Editing a minibinder against an M15 family metallopeptidase

The target, an M15 family metallopeptidase from Actinotalea sp., or possibly one domain of it: MGRASLMQQVKIGKKASGSVAWLDAPAAASYLRMVGAGCPSGGITDAGRTNAEQWVLWYAYLRGDLAATAAYPGTSLHETGRALDLAGPARAWVRAWGEPYGWIRDMVRNEPWHMTYVASRDTRATQTVSNPVATTPAIPTIPEPTAPTLDQEDDMPYTEDHLRRMIRDEVRTVLGIGGANLPLSEVSKIPSISTIGERTRDARDEIKLHRQAAAKGQE

The starting design, an 87-residue minibinder with three helices: MTEEELKQEIRSIVEALADYLDFILDNFKDEKERDEQLAFLVYGSKTFVYQLVDAGLSYKSGERVLNIILDELLKAYGLDYEKYKNN

This is the structural model for those sequences.
């Protein structure tokens, strides 16, 4: 049973990417009330997000492909279906007038695009709309990564032992253990795991800062 | 896909996962909370199969490579991949 089956996901439009934008039913109803009140209906950069989608965003952040910090999976308000990322006139509108509809700006530090729906703050939740709110009891399933039609049998030429040795060598190279196939009994003689982890993080922090500087230079 | 290209993809994946492992170990000192985060890491790592497929592997081969990456990487941290594999 997927996460989507535990909440009423309601389509509210399309993201800038072209994929479906959805929210949990109370947030979707509120968003549609804002649109009915004059909020521009475009400019949705993101909305509800599955846990799998949040992992993709988190890994993009770790690779340095994002200018902003991604929330650790399971902690993003987008996974609740009660968050919107907005651009352009829609952002300006909701930042200015969204609060009576329960849409609170600036709940996530340094993310001016992020609006969070807080049901207890929505003073318009009982108001009748002039047009029926789209009530879709069956929530559209947001496609999760699945086995694609690209799943062609293409046997790798490597034995299991060869593949494992190749991967182990790459792991040891990244961790700075380099070249030495230390038996487990010798691992305790290296400076503590925490010390190795600290040195690895220091190198990775330098790489992240370099990637961030390069990305900003290209803006 | 050449062996060198595969090694390059493997290294990229290992670097990203190691960054996250370091983050978990630094920020989650309670064993129960840490185990939950490690289970999330393993679950979310499925997205790396698509990187391997984009590079030229079948989905089944990509899954095989990723499973070995997780096993070897967690082992290097003194962790047991089998504990988290089925979350």
């Amino acid at each position: 049973m997927g996460r989507a089956s535990l909440m009423q996901q309601v389509k509210i439009g399309k993201k800038a990417s072209g994929s479906v934008a959805w929210l949990d039913a109370p947030a979707a109803a509120s968003y549609l009330r804002m649109v009915g009140a004059g909020c521009p209906s475009g400019g949705i950069t993101d909305a509800g997000r599955t846990n799998a989608e949040q992992w993709v965003l988190w890994y993009a952040y770790l690779r340095g492909d994002l200018a902003a910090t991604a929330a650790y999976p399971g902690t993003s308000l987008h996974e609740t279906g009660r968050a919107l990322d907005l651009a352009g006139p829609a952002r300006a509108w909701v930042r200015a007038w969204g609060e009576p509809y329960g849409w609170i700006r600036d709940m996530v530090r340094n993310e001016p695009w992020h609006m969070t729906y807080v049901a207890s703050r929505d003073t318009r939740a009982t108001q009748t709309v002039s047009n029926p709110v789209a009530t879709t009891p069956a929530i559209p399933t947001i496609p999760e990564p699945t086995a694609p039609t690209l799943d062609q049998e293409d046997d790798m030429p490597y034995t299991e032992d060869h593949l494992r040795r190749m991967i182990r060598d790459e792991v040891r190279t990244v961790l700075g253990i380099g070249g030495a196939n230390l038996p487990l009994s010798e691992v305790s003689k290296i400076p503590s795991i925490s010390t190795i982890g600290e040195r690895t993080r220091d190198a990775r922090d330098e790489i992240k800062l370099h990637r961030q500087a390069a990305a900003k230079g290209q803006e | 896909m050449t062996e060198e290209e595969l090694k390059q993809e493997i290294r990229s994946i290992v670097e990203a996962l190691a960054d996250y492992l370091d983050f978990i170990l630094d920020n989650f000192k309670d064993e129960k909370e840490r185990d939950e985060q490690l289970a999330f890491l393993v679950y979310g790592s499925k997205t790396f199969v698509y990187q391997l497929v984009d590079a030229g592997l079948s989905y089944k081969s990509g899954e095989r490579v990723l499973n070995i990456i997780l096993d070897e990487l967690l082992k290097a941290y003194g962790l047991d991949y089998e504990k988290y594999k089925n979350n």

At the outset, the binder's first and third helices lie against a largely helical stretch of the target. There the target offers the hydrophobic side chains of M156, Y158, L163, M166, I167, V171, V174 and L175, bordered by the charges of E160, R164, R168 and E170. All structures and outcomes here are computed predictions, with no affinity measurements behind them. Each round edits the best design so far, called the template, and is judged against it.

Round 1. Problem: Is binding to the target enhanced by I10G? Solution: No, predicted binding is diminished. In the template, I10 on helix 1 rests against target M166, I167 and E170. Glycine has no side chain to fill that space and also tends to destabilize helices. Either effect could explain the loss, though the variant cannot be placed reliably on the target. The template keeps I10.

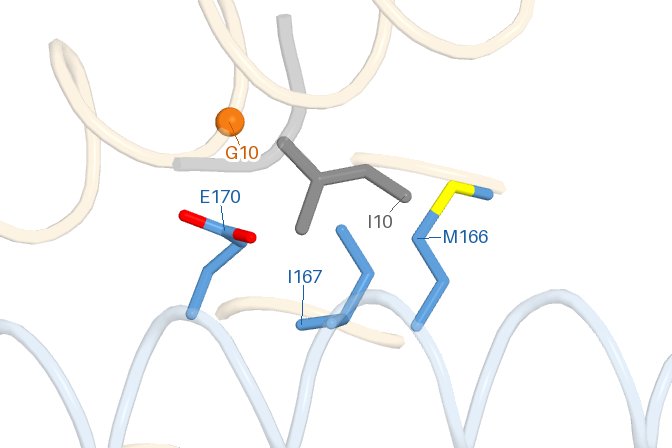
The I10G edit, with the old side chain in gray, the new residue in orange and target M166, I167 and E170 in blue. Here and below, any dashes link polar atoms that lie close in one sampled model; a bond that most other predictions lack is treated as absent in the text.

Round 2. Problem: Imagine a binder that differs from the template only by S61I and Y77E. How would its affinity compare? Solution: Predicted affinity is lower. On helix 3, S61 lies against target M156 and Y77 against target L175. Isoleucine may crowd the first site, or charged glutamate may suit the leucine poorly, but the variant has no dependable pose and neither edit is isolated. Both are dropped.

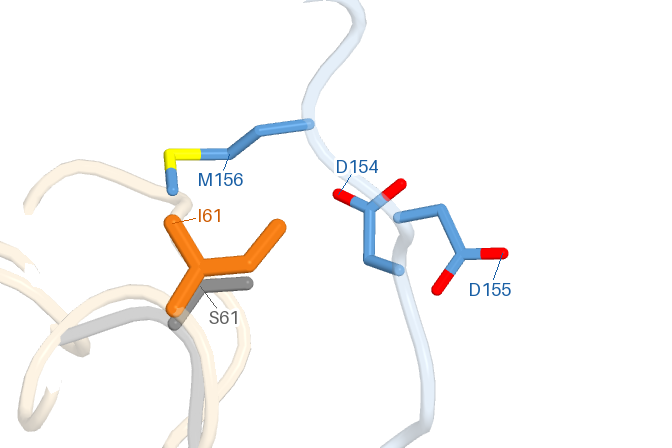
S61I with target D154, D155 and M156, the variant laid onto the template's pose.

Round 3. Problem: Do L57N and D71N hurt binding? Solution: No, predicted binding is essentially unchanged. Loop residue L57 gives up its packing on target M156 for a glancing contact, and neutral N71 on helix 3 loses the salt bridge to target R164. The binder shifts, and its E72 also leaves R164. New hydrogen bonds, from binder E3 to target Y158 and H162 and from binder S58 to target D155, may compensate. The template stands.

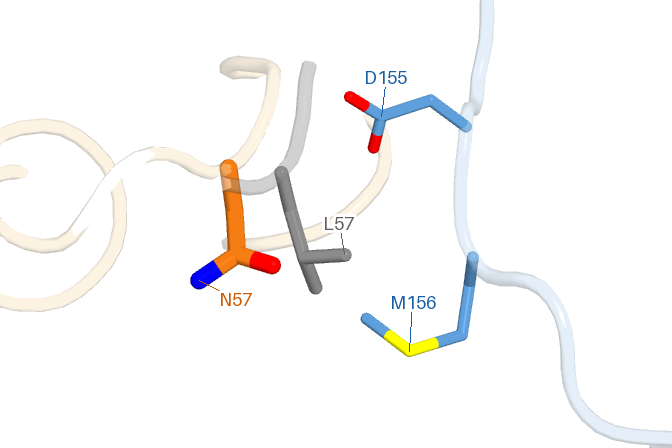
L57N beside target D155 and M156.

Round 4. Problem: Are E15Q and D71P predicted to strengthen or weaken binding? Solution: They are predicted to weaken it. In the template, E15 on helix 1 touches target V174 and D71 pairs with target R164, while the variant's placement is uncertain. Losing that salt bridge is tolerated in round 3, so proline distorting helix 3 is a plausible cause, although E15Q may contribute. Neither edit is kept.

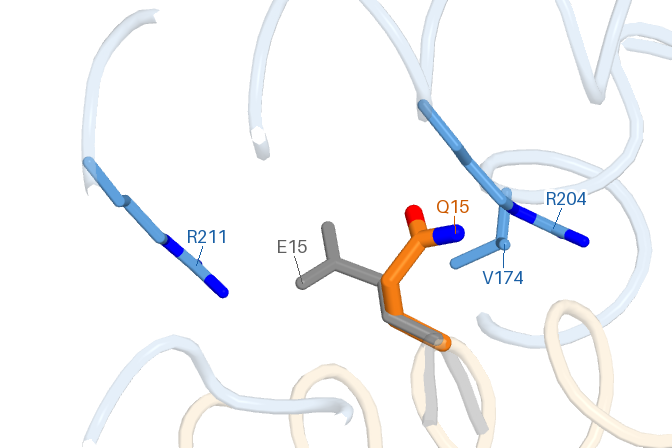
E15Q with target V174, R204 and R211, the variant laid onto the template's pose.

Round 5. Problem: Is binding enhanced by Y20F and Y50G? Solution: No, it is essentially unaltered in the prediction. Y20 on helix 1 lies against target W55 and Y72, and Y50 on helix 2 against target P145. The binder shifts, and neither replacement holds a lasting contact, suggesting that these aromatic contacts add little at this stage. The template keeps both tyrosines.

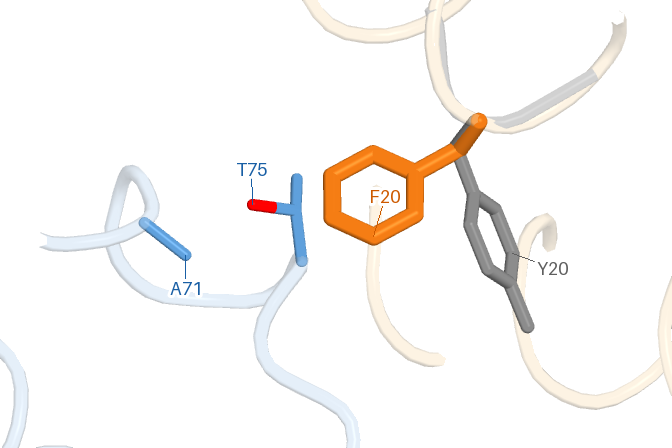
Y20F with target A71 and T75, the old binder laid onto the new pose.

Round 6. Problem: Imagine the template with only D19K and T47G changed. How would its affinity compare? Solution: Predicted affinity is comparable. Reversing the charge at position 19 on helix 1 trades a salt bridge with target R204 for a faint touch on target A203. Position 47 on helix 2 has no stable partner before or after. The binder shifts, and a new backbone hydrogen bond from its E3 to target Y158 may offset the lost bridge. Neither edit is adopted.

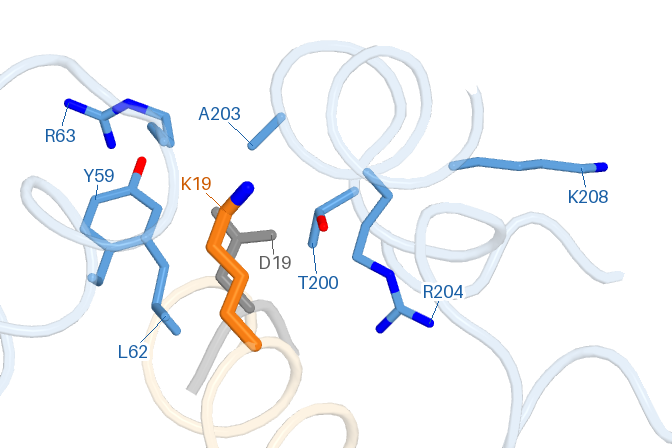
D19K among target residues including T200, A203, R204 and K208.

Round 7. Problem: Do V53F and S61A hurt binding? Solution: No, computed binding hardly changes. V53 on helix 2 only grazes target L150, and phenylalanine finds no regular partner. A61 meets target M156 as serine does, so a small side chain seems sufficient here. In the shifted pose, binder R64 replaces V65 against target M156, and binder S58 and K60 reach target D155 and D154. The template is unchanged.

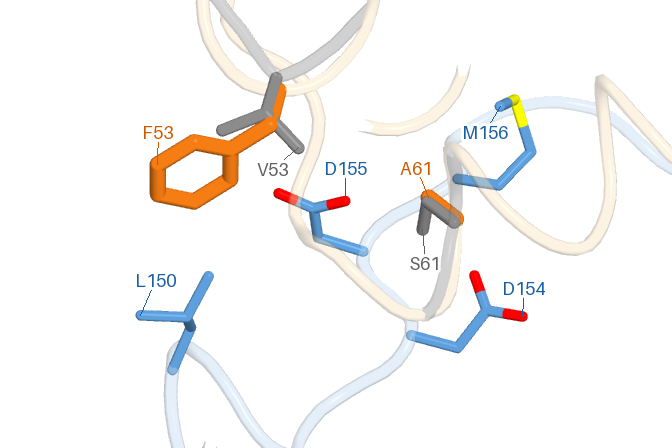
S61A and V53F with target L150, D154, D155 and M156, the old binder laid onto the new pose.

Round 8. Problem: Is D26E predicted to strengthen or weaken binding? Solution: Neither; predicted binding stays about the same. D26 on helix 1 forms a salt bridge with target R201, which the longer glutamate does not maintain despite its identical charge. The bridge may be dispensable, or balanced by new contacts as binder S58 reaches target D155 and binder K75 reaches target L184. D26 stays.

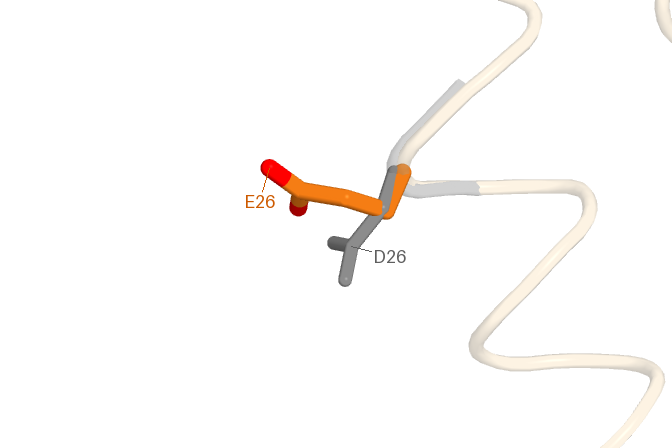
D26E, the old binder laid onto the new pose, with no target residue near enough to draw.

Round 9. Problem: Is binding enhanced by K60R and Y77M? Solution: No, modelled binding is essentially unaltered. On helix 3, position 60 moves from target E153 to L150, while M77 retains target L175 and adds I193. Set beside round 2, this hints that a hydrophobic side chain suits position 77, though both rounds carry a second edit. The template stands.

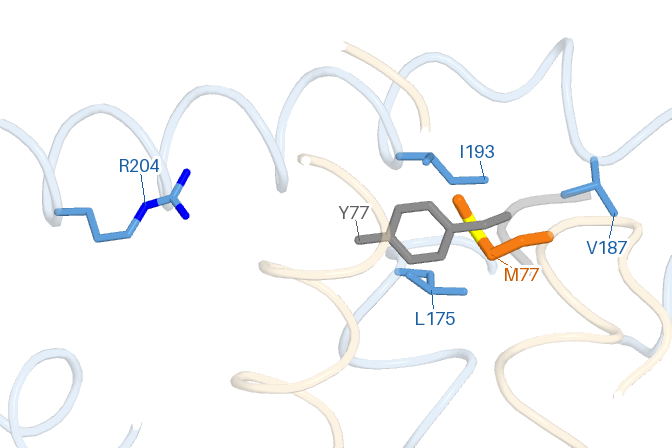
Y77M beside target L175, V187, I193 and R204.

Round 10. Problem: Suppose the binder differs only by L41I and E72N. How would its affinity compare? Solution: It is predicted to be lower. L41 on helix 2 has no persistent contact, whereas E72 on helix 3 lies against target I167 and forms salt bridges with target R164 and R168. Shorter, neutral asparagine cannot supply that charge pairing, making it the likelier cause, but the edit is not isolated and no reliable pose emerges. Both edits are discarded.

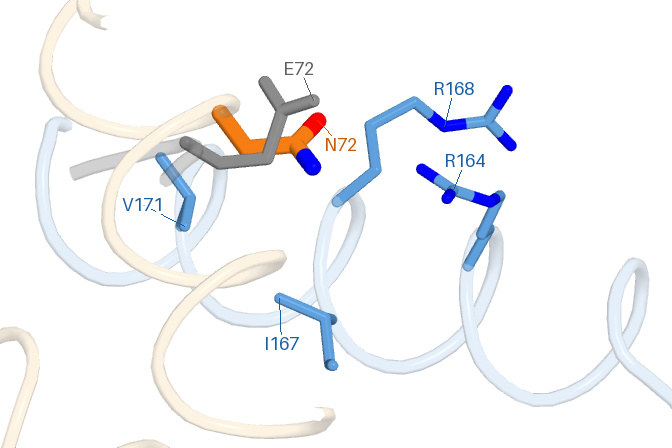
E72N beside target R164, I167, R168 and V171.

Round 11. Problem: Does T47E hurt binding? Solution: No, it is predicted to help. The binder shifts, but neither threonine nor glutamate makes a consistent contact from this helix 2 position, so the contacts do not explain the gain. Attraction to the nearby target R95 and R105 is one possibility. E47 enters the template.

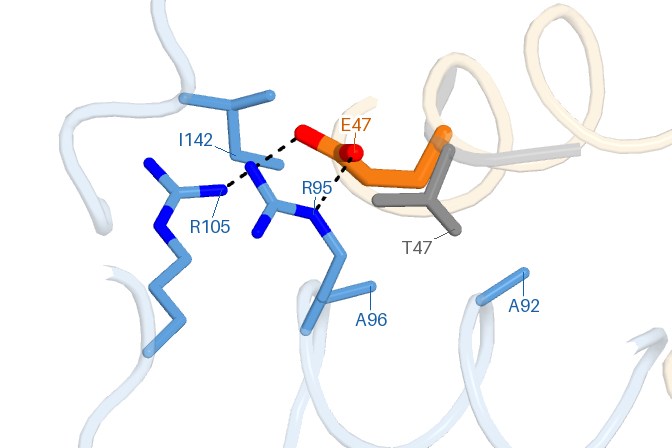
T47E with target A92, R95, A96, R105 and I142, the old binder laid onto the new pose.

Round 12. Problem: Are L17K and L57I predicted to strengthen or weaken binding? Solution: They are predicted to weaken it. L17 on helix 1 has no firm target contact, and lysine merely brushes target Y72. I57 preserves the packing on target M156, whose backbone even gains a hydrogen bond from binder S61. The contacts leave the loss unexplained, though lysine may disturb the binder's own hydrophobic packing. Neither edit is kept.

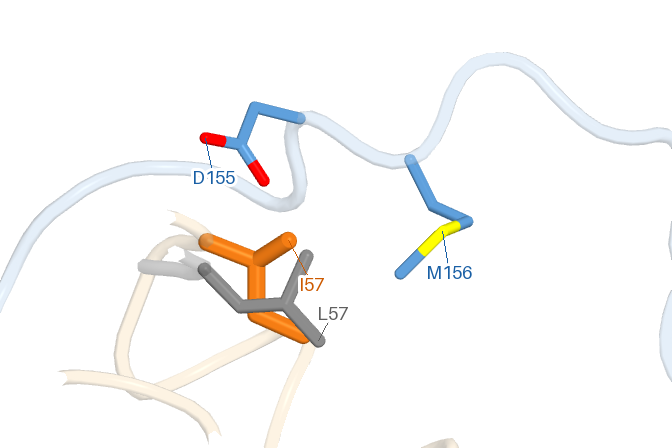
L57I with target D155 and M156, the old binder laid onto the new pose.

Round 13. Problem: Is binding enhanced by D19K and D54E? Solution: Yes, predicted binding is enhanced. Position 19 leaves target R204, and the lysine hydrogen bonds to the backbone of target V35 and lies against G38. Binder D26 takes over the R204 salt bridge. On helix 2, E54 pairs with target R91, where the shorter aspartate has no stable partner, and binder Q37 and F48 settle on target P137 and W97. Because D19K also appears in the neutral round 6, D54E is a tempting explanation, but the template differs and neither edit is tested alone. Both are carried forward.

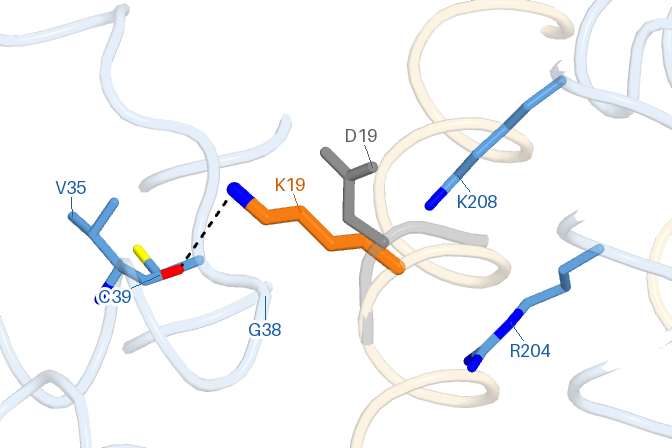
D19K beside target V35, G38, C39, R204 and K208.

Round 14. Problem: Imagine the template altered only by F40H and E47T. How would its affinity compare? Solution: Predicted affinity is far lower. F40 on helix 2 lies against target W97 and P140, and its backbone hydrogen bonds to W97. E47 by now rests on target A92, R95 and A96, with salt bridges to R95 and R105. The variant sits differently, and both positions disengage. Undoing the gain of round 11 probably matters, and the more polar histidine may fit the hydrophobic patch poorly. Both edits are rejected.

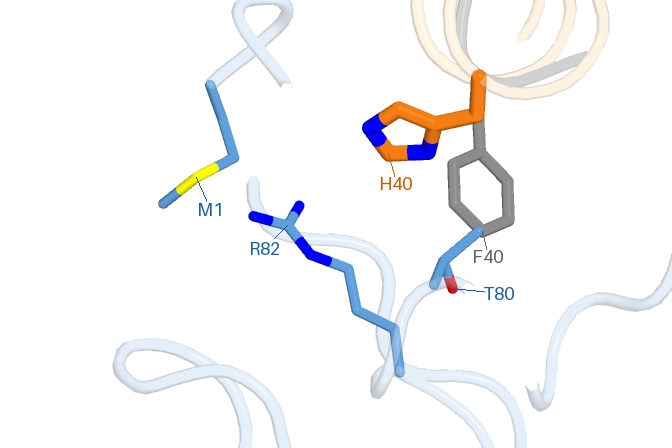
F40H with target M1, T80 and R82, the old binder laid onto the new pose.

Round 15. Problem: Does Y59I hurt binding? Solution: Yes, it is predicted to hurt. Binder Y59 on helix 3 touches target P148, while isoleucine meets P145 instead. As the binder shifts, its D22 and D26 lose contacts with target R204, and its Q37 leaves target P137. Aromatic rings pack well on proline, so the tyrosine may help hold the whole binder in position. Y59 stays.

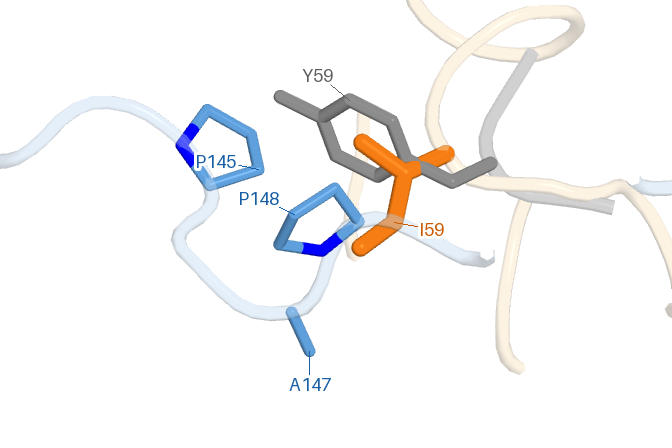
Y59I beside target P145, A147 and P148.

Round 16. Problem: Are F40I and Q51Y predicted to strengthen or weaken binding? Solution: They are predicted to strengthen it. I40 keeps the backbone hydrogen bond to target W97, but its packing moves from W97 and P140 to P137. Y51, also on helix 2, meets target G88 and P89 as glutamine does, perhaps covering them better with its ring. Binder K46 and E47 gain target I142, while binder D22 and D26 give up contacts with target R204, and Q37 with target P137. The credit cannot be divided, and both edits join the template.

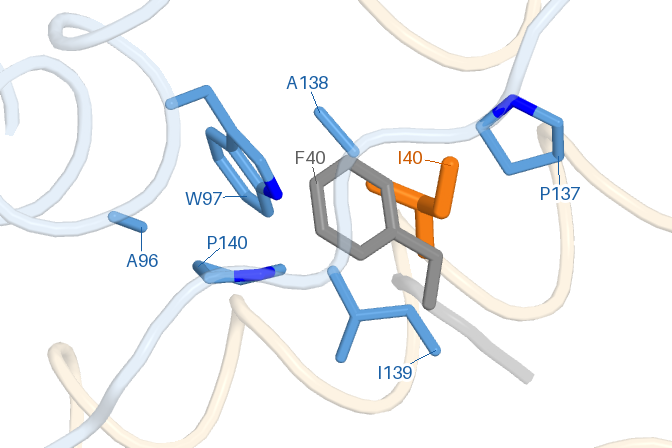
F40I beside target A96, W97 and P137 through P140.

Round 17. Problem: Is binding enhanced by V14I and G44Q? Solution: No, predicted binding is greatly diminished. I14 on helix 1 retains valine's contacts with target V171 and V174 and adds E170. G44 on helix 2 skims target A96, W97, P140 and I142, whereas glutamine meets target W55. Binder L6, A16 and Y20 also come away from target M156, P40 and W93, respectively. Glycine probably permits a close approach that glutamine blocks, although V14I may share the blame. Neither edit is kept.

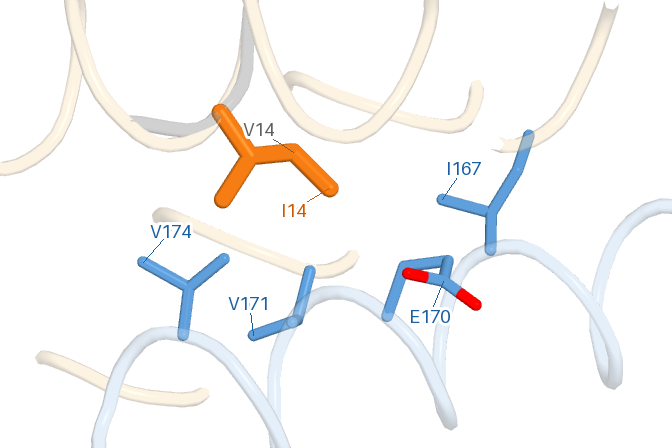
V14I with target I167, E170, V171 and V174, the old binder laid onto the new pose.

Round 18. Problem: Picture the template with only Y20Q and N86D changed. How would its affinity compare? Solution: Computed affinity is far lower. Q20 still touches target W93 and W97, but probably covers their rings less well than tyrosine. Loop position 86 has no lasting contact in either form. The shifted binder loses contacts with target M156, I142 and R204 while gaining others with W97, E160 and L175, so the contacts only partly explain so large a drop, and N86D cannot be excluded. The template stands.

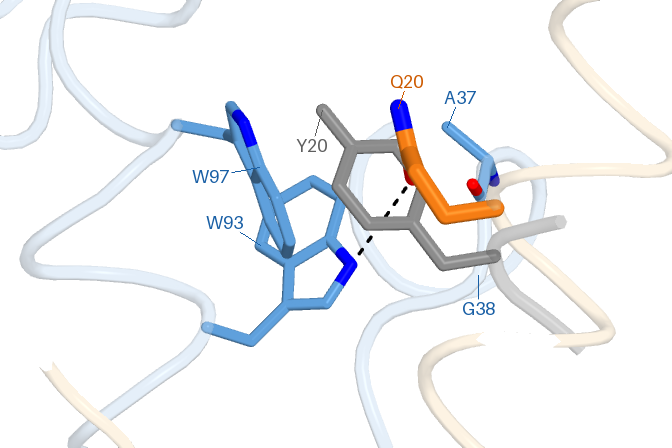
Y20Q beside target A37, G38, W93 and W97.

The best design overall comes from round 16 and carries D19K, F40I, T47E, Q51Y and D54E. It is predicted to bind far better than the starting design, and its interface is modelled with confidence.

Its sequence: MTEEELKQEIRSIVEALAKYLDFILDNFKDEKERDEQLAILVYGSKEFVYYLVEAGLSYKSGERVLNIILDELLKAYGLDYEKYKNN

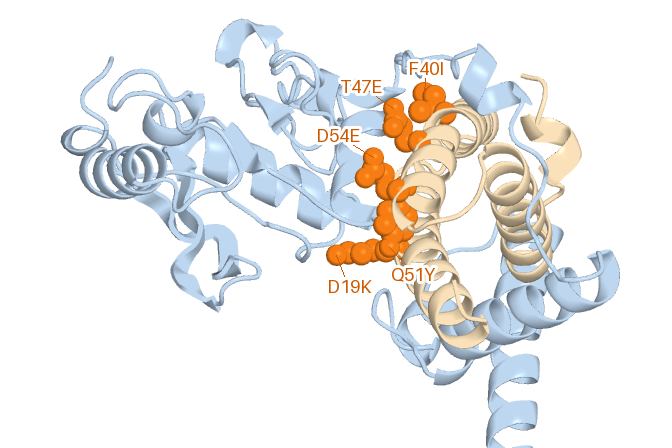
The whole final complex, with the target pale blue, the binder pale orange and the side chains that differ from the start as orange spheres.

Against this target, the predictions favor a hydrophobic face bordered by complementary charges. Binder L6, I10, V14, V65, I68, I69, L73 and Y77 cover the target's nonpolar strip from M156 to L175. At its edge, an acidic binder residue 72 pairs with target R164 and R168, while the salt bridges from binder D26 and D71 appear less important. A small side chain seems to suit binder position 61, and tyrosine is preferred to isoleucine at 59.

The predictions also favor engaging helix 2, with glutamate at binder position 47 facing target R95 and R105. On the weaker evidence of paired edits, they favor glutamate at 54 for target R91, a hydrophobic residue at 40 near target P137, tyrosine at 51 over target P89 and, on helix 1, lysine at 19 reaching the backbone of target V35 and an aromatic ring at 20 against target W93 and W97.

The clearest things to avoid are stripping the side chain from binder I10 and replacing Y59 with isoleucine. Paired edits also caution against bulk at binder positions 44 and 61, polar replacements at 20 and 40, charge at 17 and 77, loss of the acid at 72, and proline within helix 3.